Mutating a minibinder against a Streptomycetaceae SH3b domain-containing protein

The target was an SH3b domain-containing protein from Streptomycetaceae: MRSLIHKAATATAVAALSIGGVTAMSSPAAAAVGAGSCTRNMADYTAWTDTTVHLRSGPSTGYTSLGLLSTDTKVTVMCWRSTTWAYVKVRSGANVGKTGWVSTSYLAVQMNLS

The starting binder had this sequence: DELEKLKEVFILIIDIAMEPSEKKKKRLKKVLKELGYSGITDKAIDKAIDELSELGKGKDEGLPLIVLRERVEKAKNEKDIRRIFKYSIKYNK

Predicted complex (target, then binder):
């Protein structure tokens, strides 16, 4: 009985850090996923977020958020997984320099006729 | 319908970016005029096409443009278009 719980361990409130430090085995998030998970490749292009979105460690909403990208955050899109997730490098805002995944539904491209 | 003309502007620019066409460029100018945008130069149009054509380059050539085109076709209002394109059109009434 206690063996199932010892992975979440404890501390037993006292060494509480130990309990809080034990990773639950049932985490749905995988480790960070790089460009190797892309299935579509194109030349890098610039896009902007059209709303506040998560920069994720992998190409689904089940992956850990690495941070929030504010509306109008500039990114370089490097490749896609399918047509729904873009692997990006953040070029502006609080998360500049980070890489990760954003749903393509939240990325707008520039078009100006002026 | 003003929305349908706006969608046609974006569809035409995407299509020309994927494959140059003087016929579609002439149609684009006509639709822009019908929307009230006069004074849009060939240079401005060519620049927009060139910038958008960068999305079509690479191993999966054209795929981002194909996806954008599909989203424009499905757009129900101008807000949907604004989620696809961060855009401005020269203000001439």
């Amino acid at each position: 009985m206690r063996s199932l719980i010892h992975k979440a361990a404890t501390a037993t409130a006292v060494a509480a850090l130990s309990i809080g430090g034990v990773t639950a085995m049932s985490s749905p998030a995988a480790a960070a996923v790089g460009a190797g998970s892309c299935t579509r490749n194109m030349a890098d292009y610039t896009a902007w977020t059209d709303t506040t979105v998560h920069l994720r460690s992998g190409p689904s909403t089940g992956y850990t958020s690495l941070g929030l990208l504010s509306t109008d955050t500039k990114v370089t899109v490097m490749c896609w997984r399918s047509t729904t997730w873009a692997y990006v490098k953040v070029r502006s805002g609080a998360n500049v320099g980070k890489t990760g995944w954003v749903s393509t539904s939240y990325l707008a491209v520039q078009m100006n006729l002026s | 319908d003003e929305l349908e003309k706006l969608k046609e502007v974006f569809i035409l620019i995407i299509d020309i970016a994927m494959e140059p066409s003087e016929k579609k460029k002439k149609r684009l100018k006509k639709v822009l005029k019908e929307l009230g945008y006069s004074g849009i130069t060939d240079k401005a149009i060519d620049k927009a096409i060139d910038e958008l054509s960068e999305l079509g380059k690479g191993k999966d050539e054209g795929l981002p443009l194909i996806v954008l085109r599909e989203r424009v076709e499905k757009a129900k209002n101008e807000k949907d278009i604004r989620r696809i394109f961060k855009y401005s059109i020269k203000y001439n009434k």

All structures and binding outcomes described here were computed rather than measured.

The first variant combined Leu55Ile, Lys59Glu and Ser88Lys, and the predicted effect on binding was an improvement over the start. Ile55 kept the binder's loop against target Tyr45 and Val109, while Glu59 replaced a backbone-to-backbone hydrogen bond to target Asn41 with another kind of hydrogen bond. In the binder's strand, Lys88 gave up one bond to target Asn112 but preserved the backbone pairing with Met111 and Leu113. No mutation could be credited alone, and all three were carried forward.

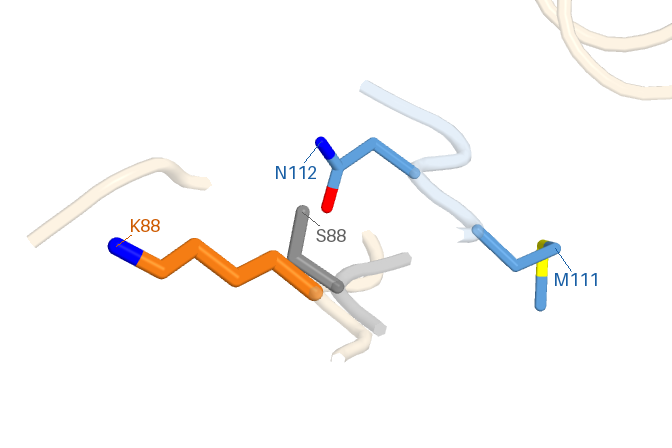
Ser88Lys beside target Met111 and Asn112, with the old side chain in gray, the new one in orange and target residues in blue. Here and below, any dashes link polar atoms that lie close in one sampled model; the text goes by what most predictions agree on, which may be fewer bonds.

With Pro64Val, binding was expected to increase relative to the best design so far. Proline, in the binder's fourth helix, had touched target Met42 and Trp80, and valine reached Tyr45 as well. Its branched side chain probably fitted this largely aromatic patch more fully. Val64 was kept.

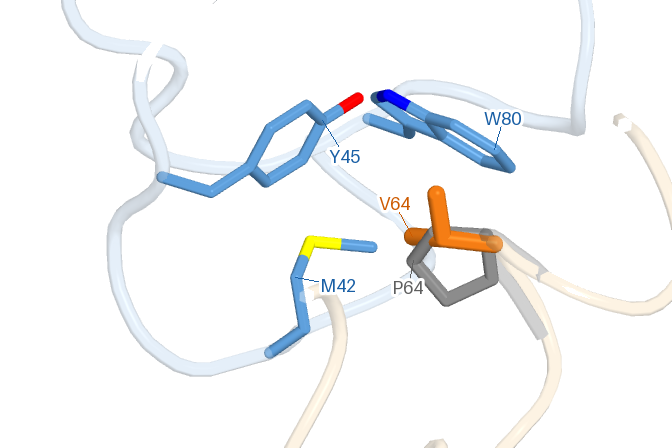
Pro64Val with target Met42, Tyr45 and Trp80.

Ile11Phe with Val64Pro left the design a weaker predicted binder. Position 11, in the binder's first helix, made no lasting contact with either side chain. The restored proline lost target Tyr45, which made the reversion the likelier cause, and the variant was dropped.

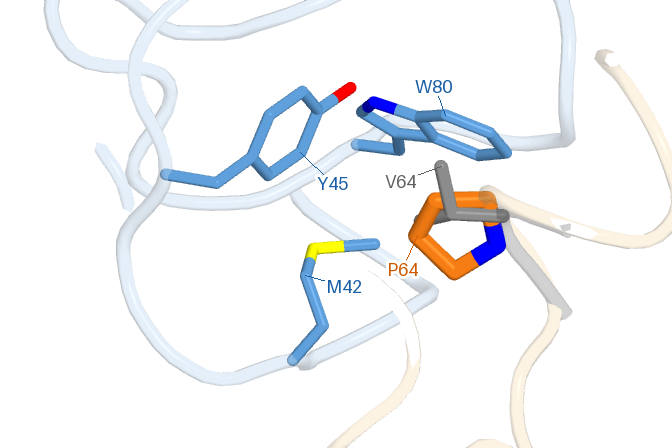
Val64Pro with target Met42, Tyr45 and Trp80.

If Glu54Lys, Val64Pro and Glu73Lys were made together, the prediction ran, binding would probably be compromised. Both charge reversals lay at helical positions that did not engage the target. Pro64 again touched target Met42 and Trp80 without reaching Tyr45, which supported keeping valine.

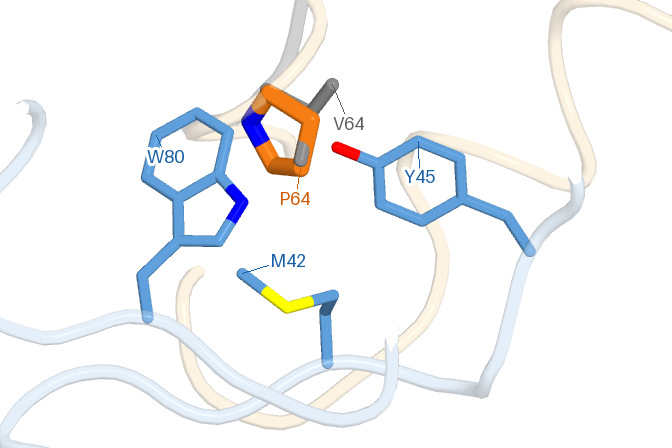
Target Met42, Tyr45 and Trp80 around the Val64Pro mutation.

After Phe10Tyr, the modelled interface was plausibly less stable. Both rings reached from the first helix to target Met111, but with tyrosine, binder Ile13 and Ala48 lost target Leu113 and binder Tyr87 shifted off Met111. The added hydroxyl may have unsettled this nonpolar cluster, and Phe10 stayed.

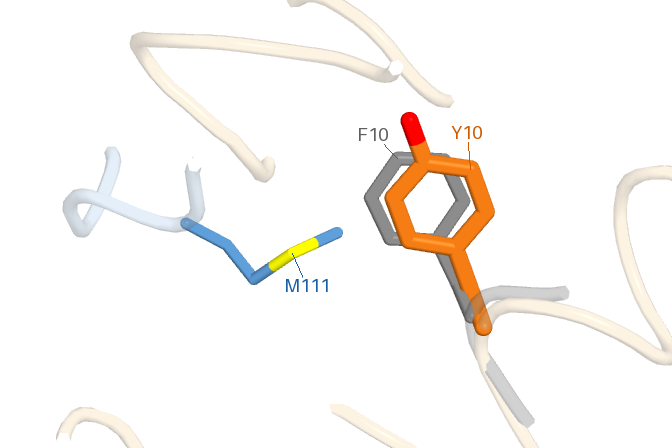
Phe10Tyr beside target Met111.

The predicted effect of Ala48Leu with Arg83Lys, judged against the best design so far, was neutral. Leu48, in the third helix, touched target Met111 in addition to Leu113. Lys83, in the fifth, remained against target Asp50 but lacked the arginine's salt bridge. A gain and a loss may have cancelled, and neither mutation was kept.

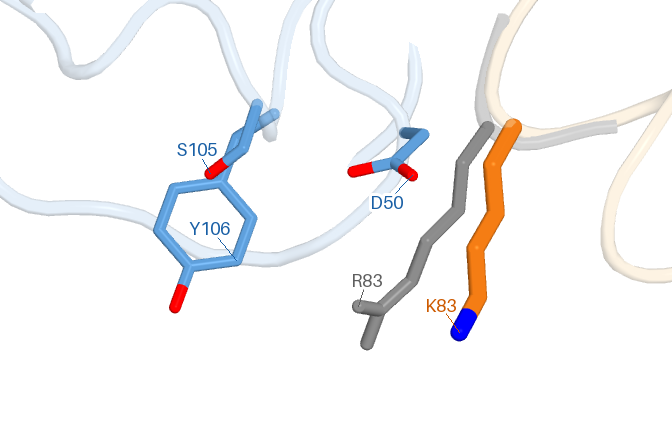
Arg83Lys with target Asp50, Ser105 and Tyr106.

Once Glu61Asp, Leu63Met and Val64Pro were introduced, binding was expected to decrease. Binder loop residue 61 had no stable partner before or after. Met63 stayed against target Arg40 but exchanged Trp80 for Thr83, and Pro64 again lost target Tyr45. The proline was the natural suspect, given its earlier behavior, although this discarded variant did not isolate it.

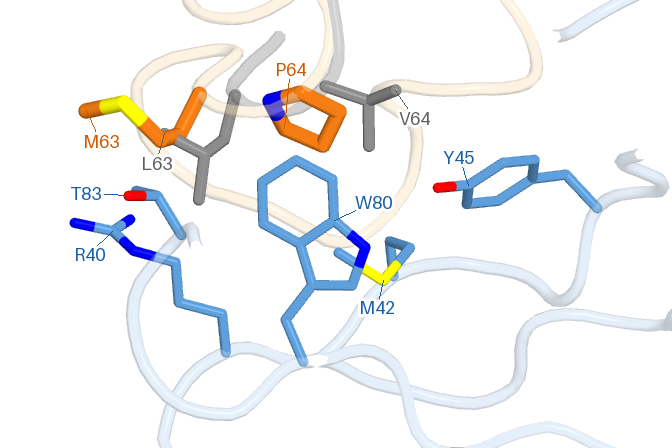
Leu63Met and Val64Pro with target Arg40, Met42, Tyr45, Trp80 and Thr83.

Ile13Phe with Asp60Tyr made for a weaker binder in the predictions. Phe13 retained the isoleucine's contacts with target Met111 and Leu113. Asp60, however, had tied the binder's loop down through a salt bridge to target Arg40 and hydrogen bonds to Asn41, whereas the uncharged tyrosine only leaned on Arg40 and bonded to the backbone of target Thr39. That exchange was probably unfavorable, and both mutations were set aside.

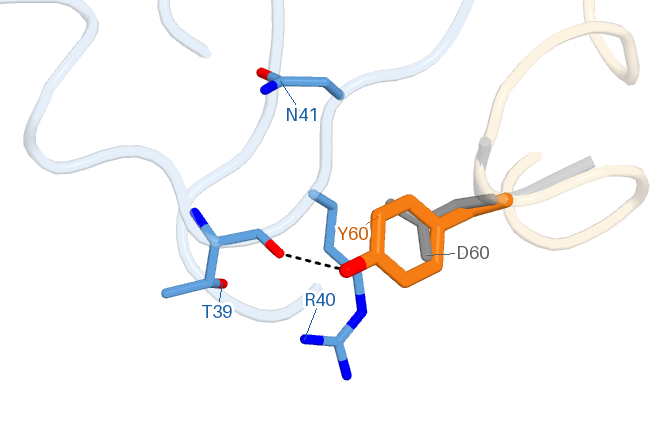
Asp60Tyr with target Thr39, Arg40 and Asn41.

If Gly39Asp and Leu63Met were made, computed binding would probably be improved. Binder loop position 39 stayed out of the interface, while Met63 again traded target Trp80 for Thr83, this time with Val64 beside it. Nearby, the salt bridge to target Arg40 passed from binder Asp60 to Glu59. The flexible methionine may have let that loop settle differently, although an indirect effect of Asp39 could not be excluded. This variant became the best design so far.

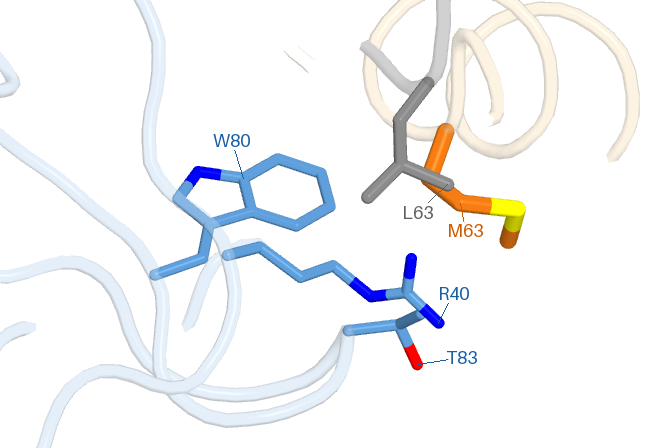
Leu63Met with target Arg40, Trp80 and Thr83.

After Val64Trp and Arg71Phe, the predicted interface was plausibly far less stable. The binder could not be placed reliably on the target, so the new contacts were unknown. Arg71, in the fourth helix, had formed a salt bridge with target Asp50 and hydrogen bonds to the backbone of Thr104, Ser105 and Leu107. A phenyl ring could supply none of these, and tryptophan may have been too bulky beside target Tyr45 and Trp80. Neither mutation was retained.

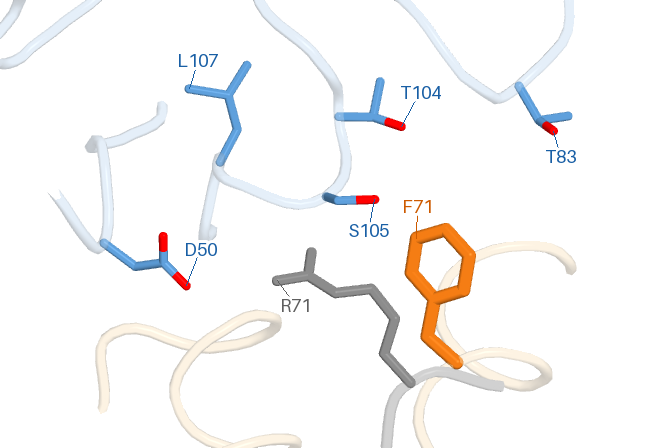
Arg71Phe with target Asp50, Thr83, Thr104, Ser105 and Leu107.

The effect of Lys86Ile with Lys90Thr was a large reduction in predicted binding. Both positions kept their backbone hydrogen bonds to the target strand. Ile86 lay against target Trp48 and Ala108 but could not replace the salt bridge to Asp72, and the shorter Thr90 no longer reached target Ser114. Backbone pairing alone seemed insufficient, and both lysines stayed.

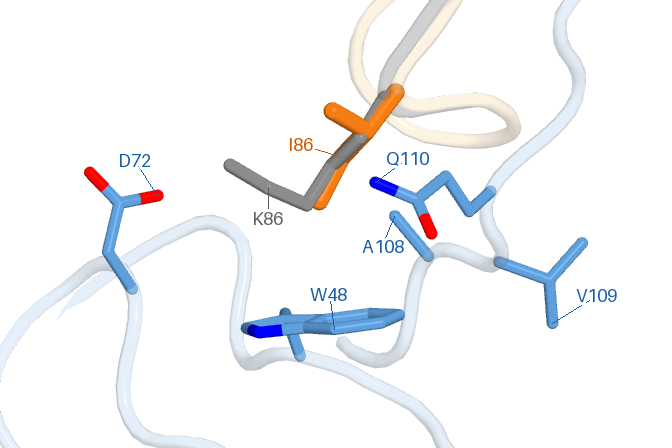
Lys86Ile with target Trp48, Asp72, Ala108, Val109 and Gln110.

With Val64Leu, Arg71Asn and Lys86Arg, binding was expected to fall sharply. Leu64 still met target Tyr45 and Trp80, and Arg86 preserved the salt bridge to target Asp72 while adding hydrogen bonds to Gln110. The short, neutral Asn71, by contrast, lost every contact the arginine had made. That loss was the likeliest explanation, though not an isolated one, and the variant was discarded.

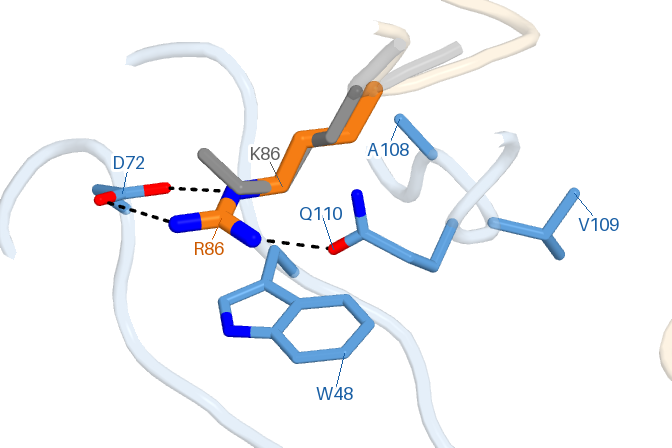
Lys86Arg with target Trp48, Asp72, Ala108, Val109 and Gln110.

Ile89Thr left the design a weaker binder as modelled. Threonine still touched target Leu113 from the binder's strand, but binder Leu32 and Ala48 lost that leucine and binder Ala44 lost target Ser114. A smaller, polar side chain probably loosened the hydrophobic enclosure around Leu113. Isoleucine was retained.

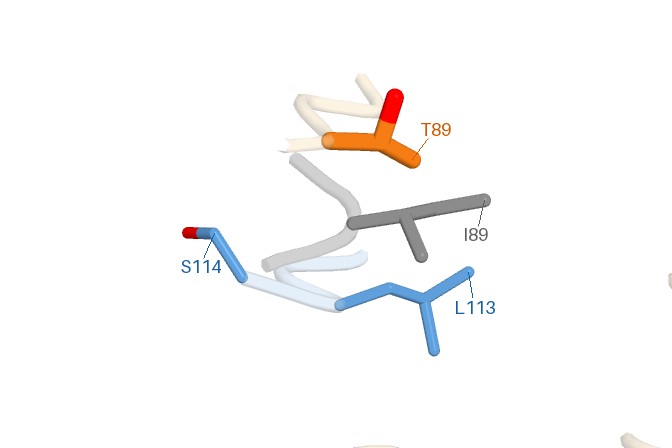
Ile89Thr beside target Leu113 and Ser114.

If Gly58Tyr, Leu68Gln and Phe85Ala were made, predicted binding would probably be severely compromised. Ala85, in the strand, kept target Met111 but lost Val109, while Gln68 set a polar amide against that same valine. Gly58 had only grazed target Asn41 and Met42; tyrosine found no lasting partner, and neighboring binder Lys57 lost its backbone bond to target Ala43. Any of the three could have contributed, and none was kept.

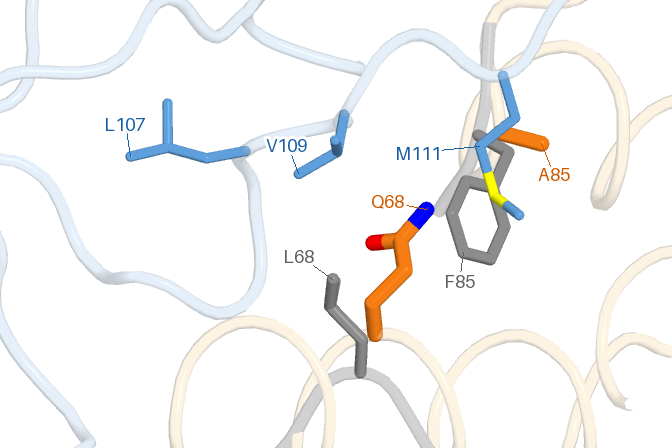
Phe85Ala and Leu68Gln with target Leu107, Val109 and Met111.

After Phe85Ile alone, the computed interface was plausibly less stable. Like alanine, isoleucine touched target Met111 but not Val109. Hydrophobic character was apparently not enough without the reach of the phenyl ring, which spanned both residues, so Phe85 remained.

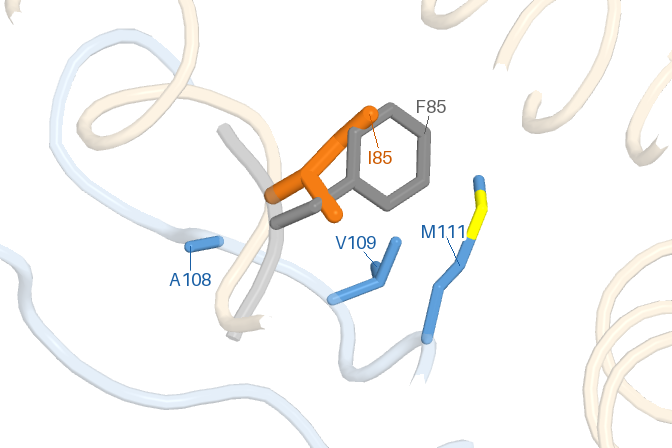
Phe85Ile with target Ala108, Val109 and Met111.

The predicted effect of Lys57Leu, Arg83Val and Ile89Leu, judged against the best design so far, was a large reduction in binding. The contacts did not readily explain it, since the three positions kept their respective target partners, Ala43, Asp50 and Leu113. Removing a positive charge beside Asp50 may have mattered, as may the separation of binder Leu32 from Leu113. The variant was dropped.

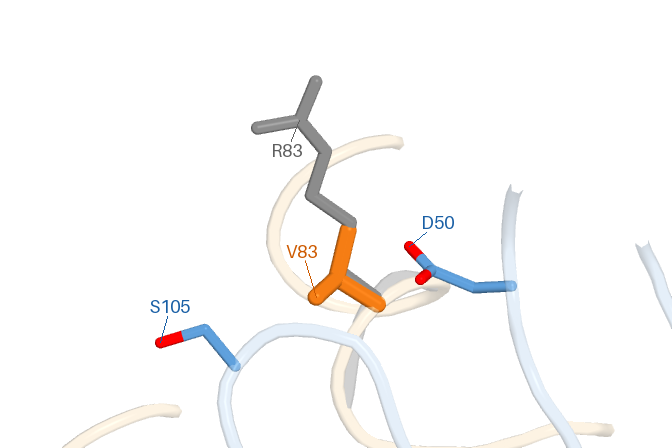
Arg83Val with target Asp50 and Ser105, the old binder superimposed on the new pose.

With Lys86Tyr, binding was expected to decrease greatly. Tyrosine preserved the backbone pairing and lay against target Trp48 and Asp72, but it offered the aspartate no opposite charge. Binder Glu59 also lost its salt bridge to target Arg40, as it had in several unrelated variants. Together with the Ile86 variant, the result suggested that position 86 needed a positive charge, and lysine was kept.

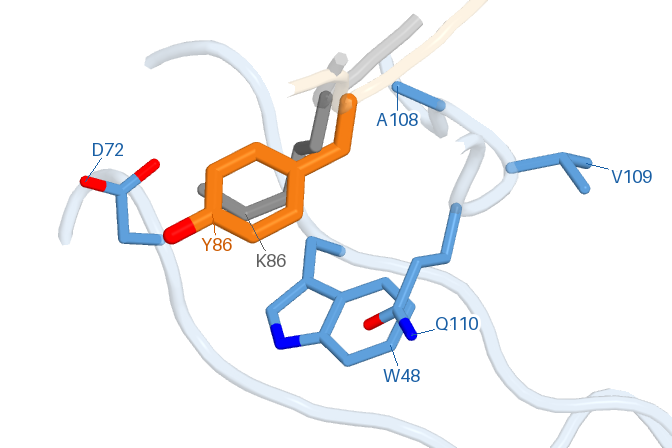
Lys86Tyr with target Trp48, Asp72, Ala108, Val109 and Gln110.

The best design overall carried Gly39Asp, Leu55Ile, Lys59Glu, Leu63Met, Pro64Val and Ser88Lys. It was predicted to bind far better than the start, with a confidently modelled interface, and had this sequence: DELEKLKEVFILIIDIAMEPSEKKKKRLKKVLKELGYSDITDKAIDKAIDELSEIGKGEDEGMVLIVLRERVEKAKNEKDIRRIFKYKIKYNK

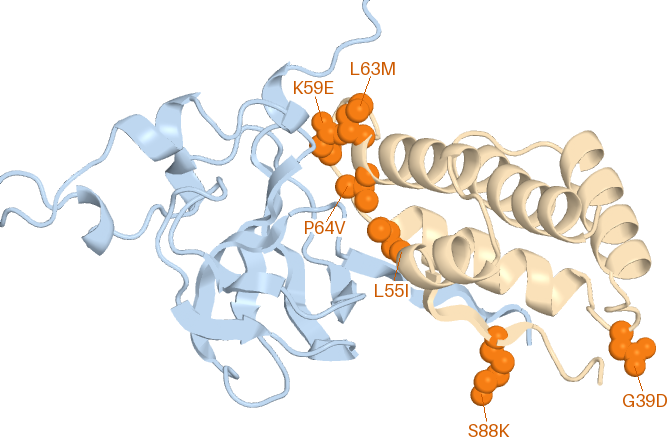
The whole final complex, with the target in pale blue, the binder in pale orange and side chains that differ from the start as orange spheres.

The predictions favored a binder whose residues 84 to 90 paired, backbone to backbone, with target Val109, Met111 and Leu113, and whose nonpolar side chains enclosed that strand. Binder Phe85 spanned Val109 and Met111, Phe10 covered Met111, and Ile89 met Leu113, with support from binder Ile13, Leu32 and Leu68. At the patch formed by target Tyr45 and Trp80, the predictions favored a compact, branched valine at binder position 64, the only gain traced to a single mutation.

Around these nonpolar contacts, they favored complementary charges: binder Lys86 facing target Asp72, the long binder Arg71 reaching target Asp50 and the backbone near Ser105, and acidic residues in the binder's loop at 59 to 61 beside target Arg40. They disfavored proline at binder position 64, added hydroxyls at 10 and 89, and smaller side chains at 85. Every variant that removed the positive charge from binder position 71 or 86 was predicted to bind far more weakly.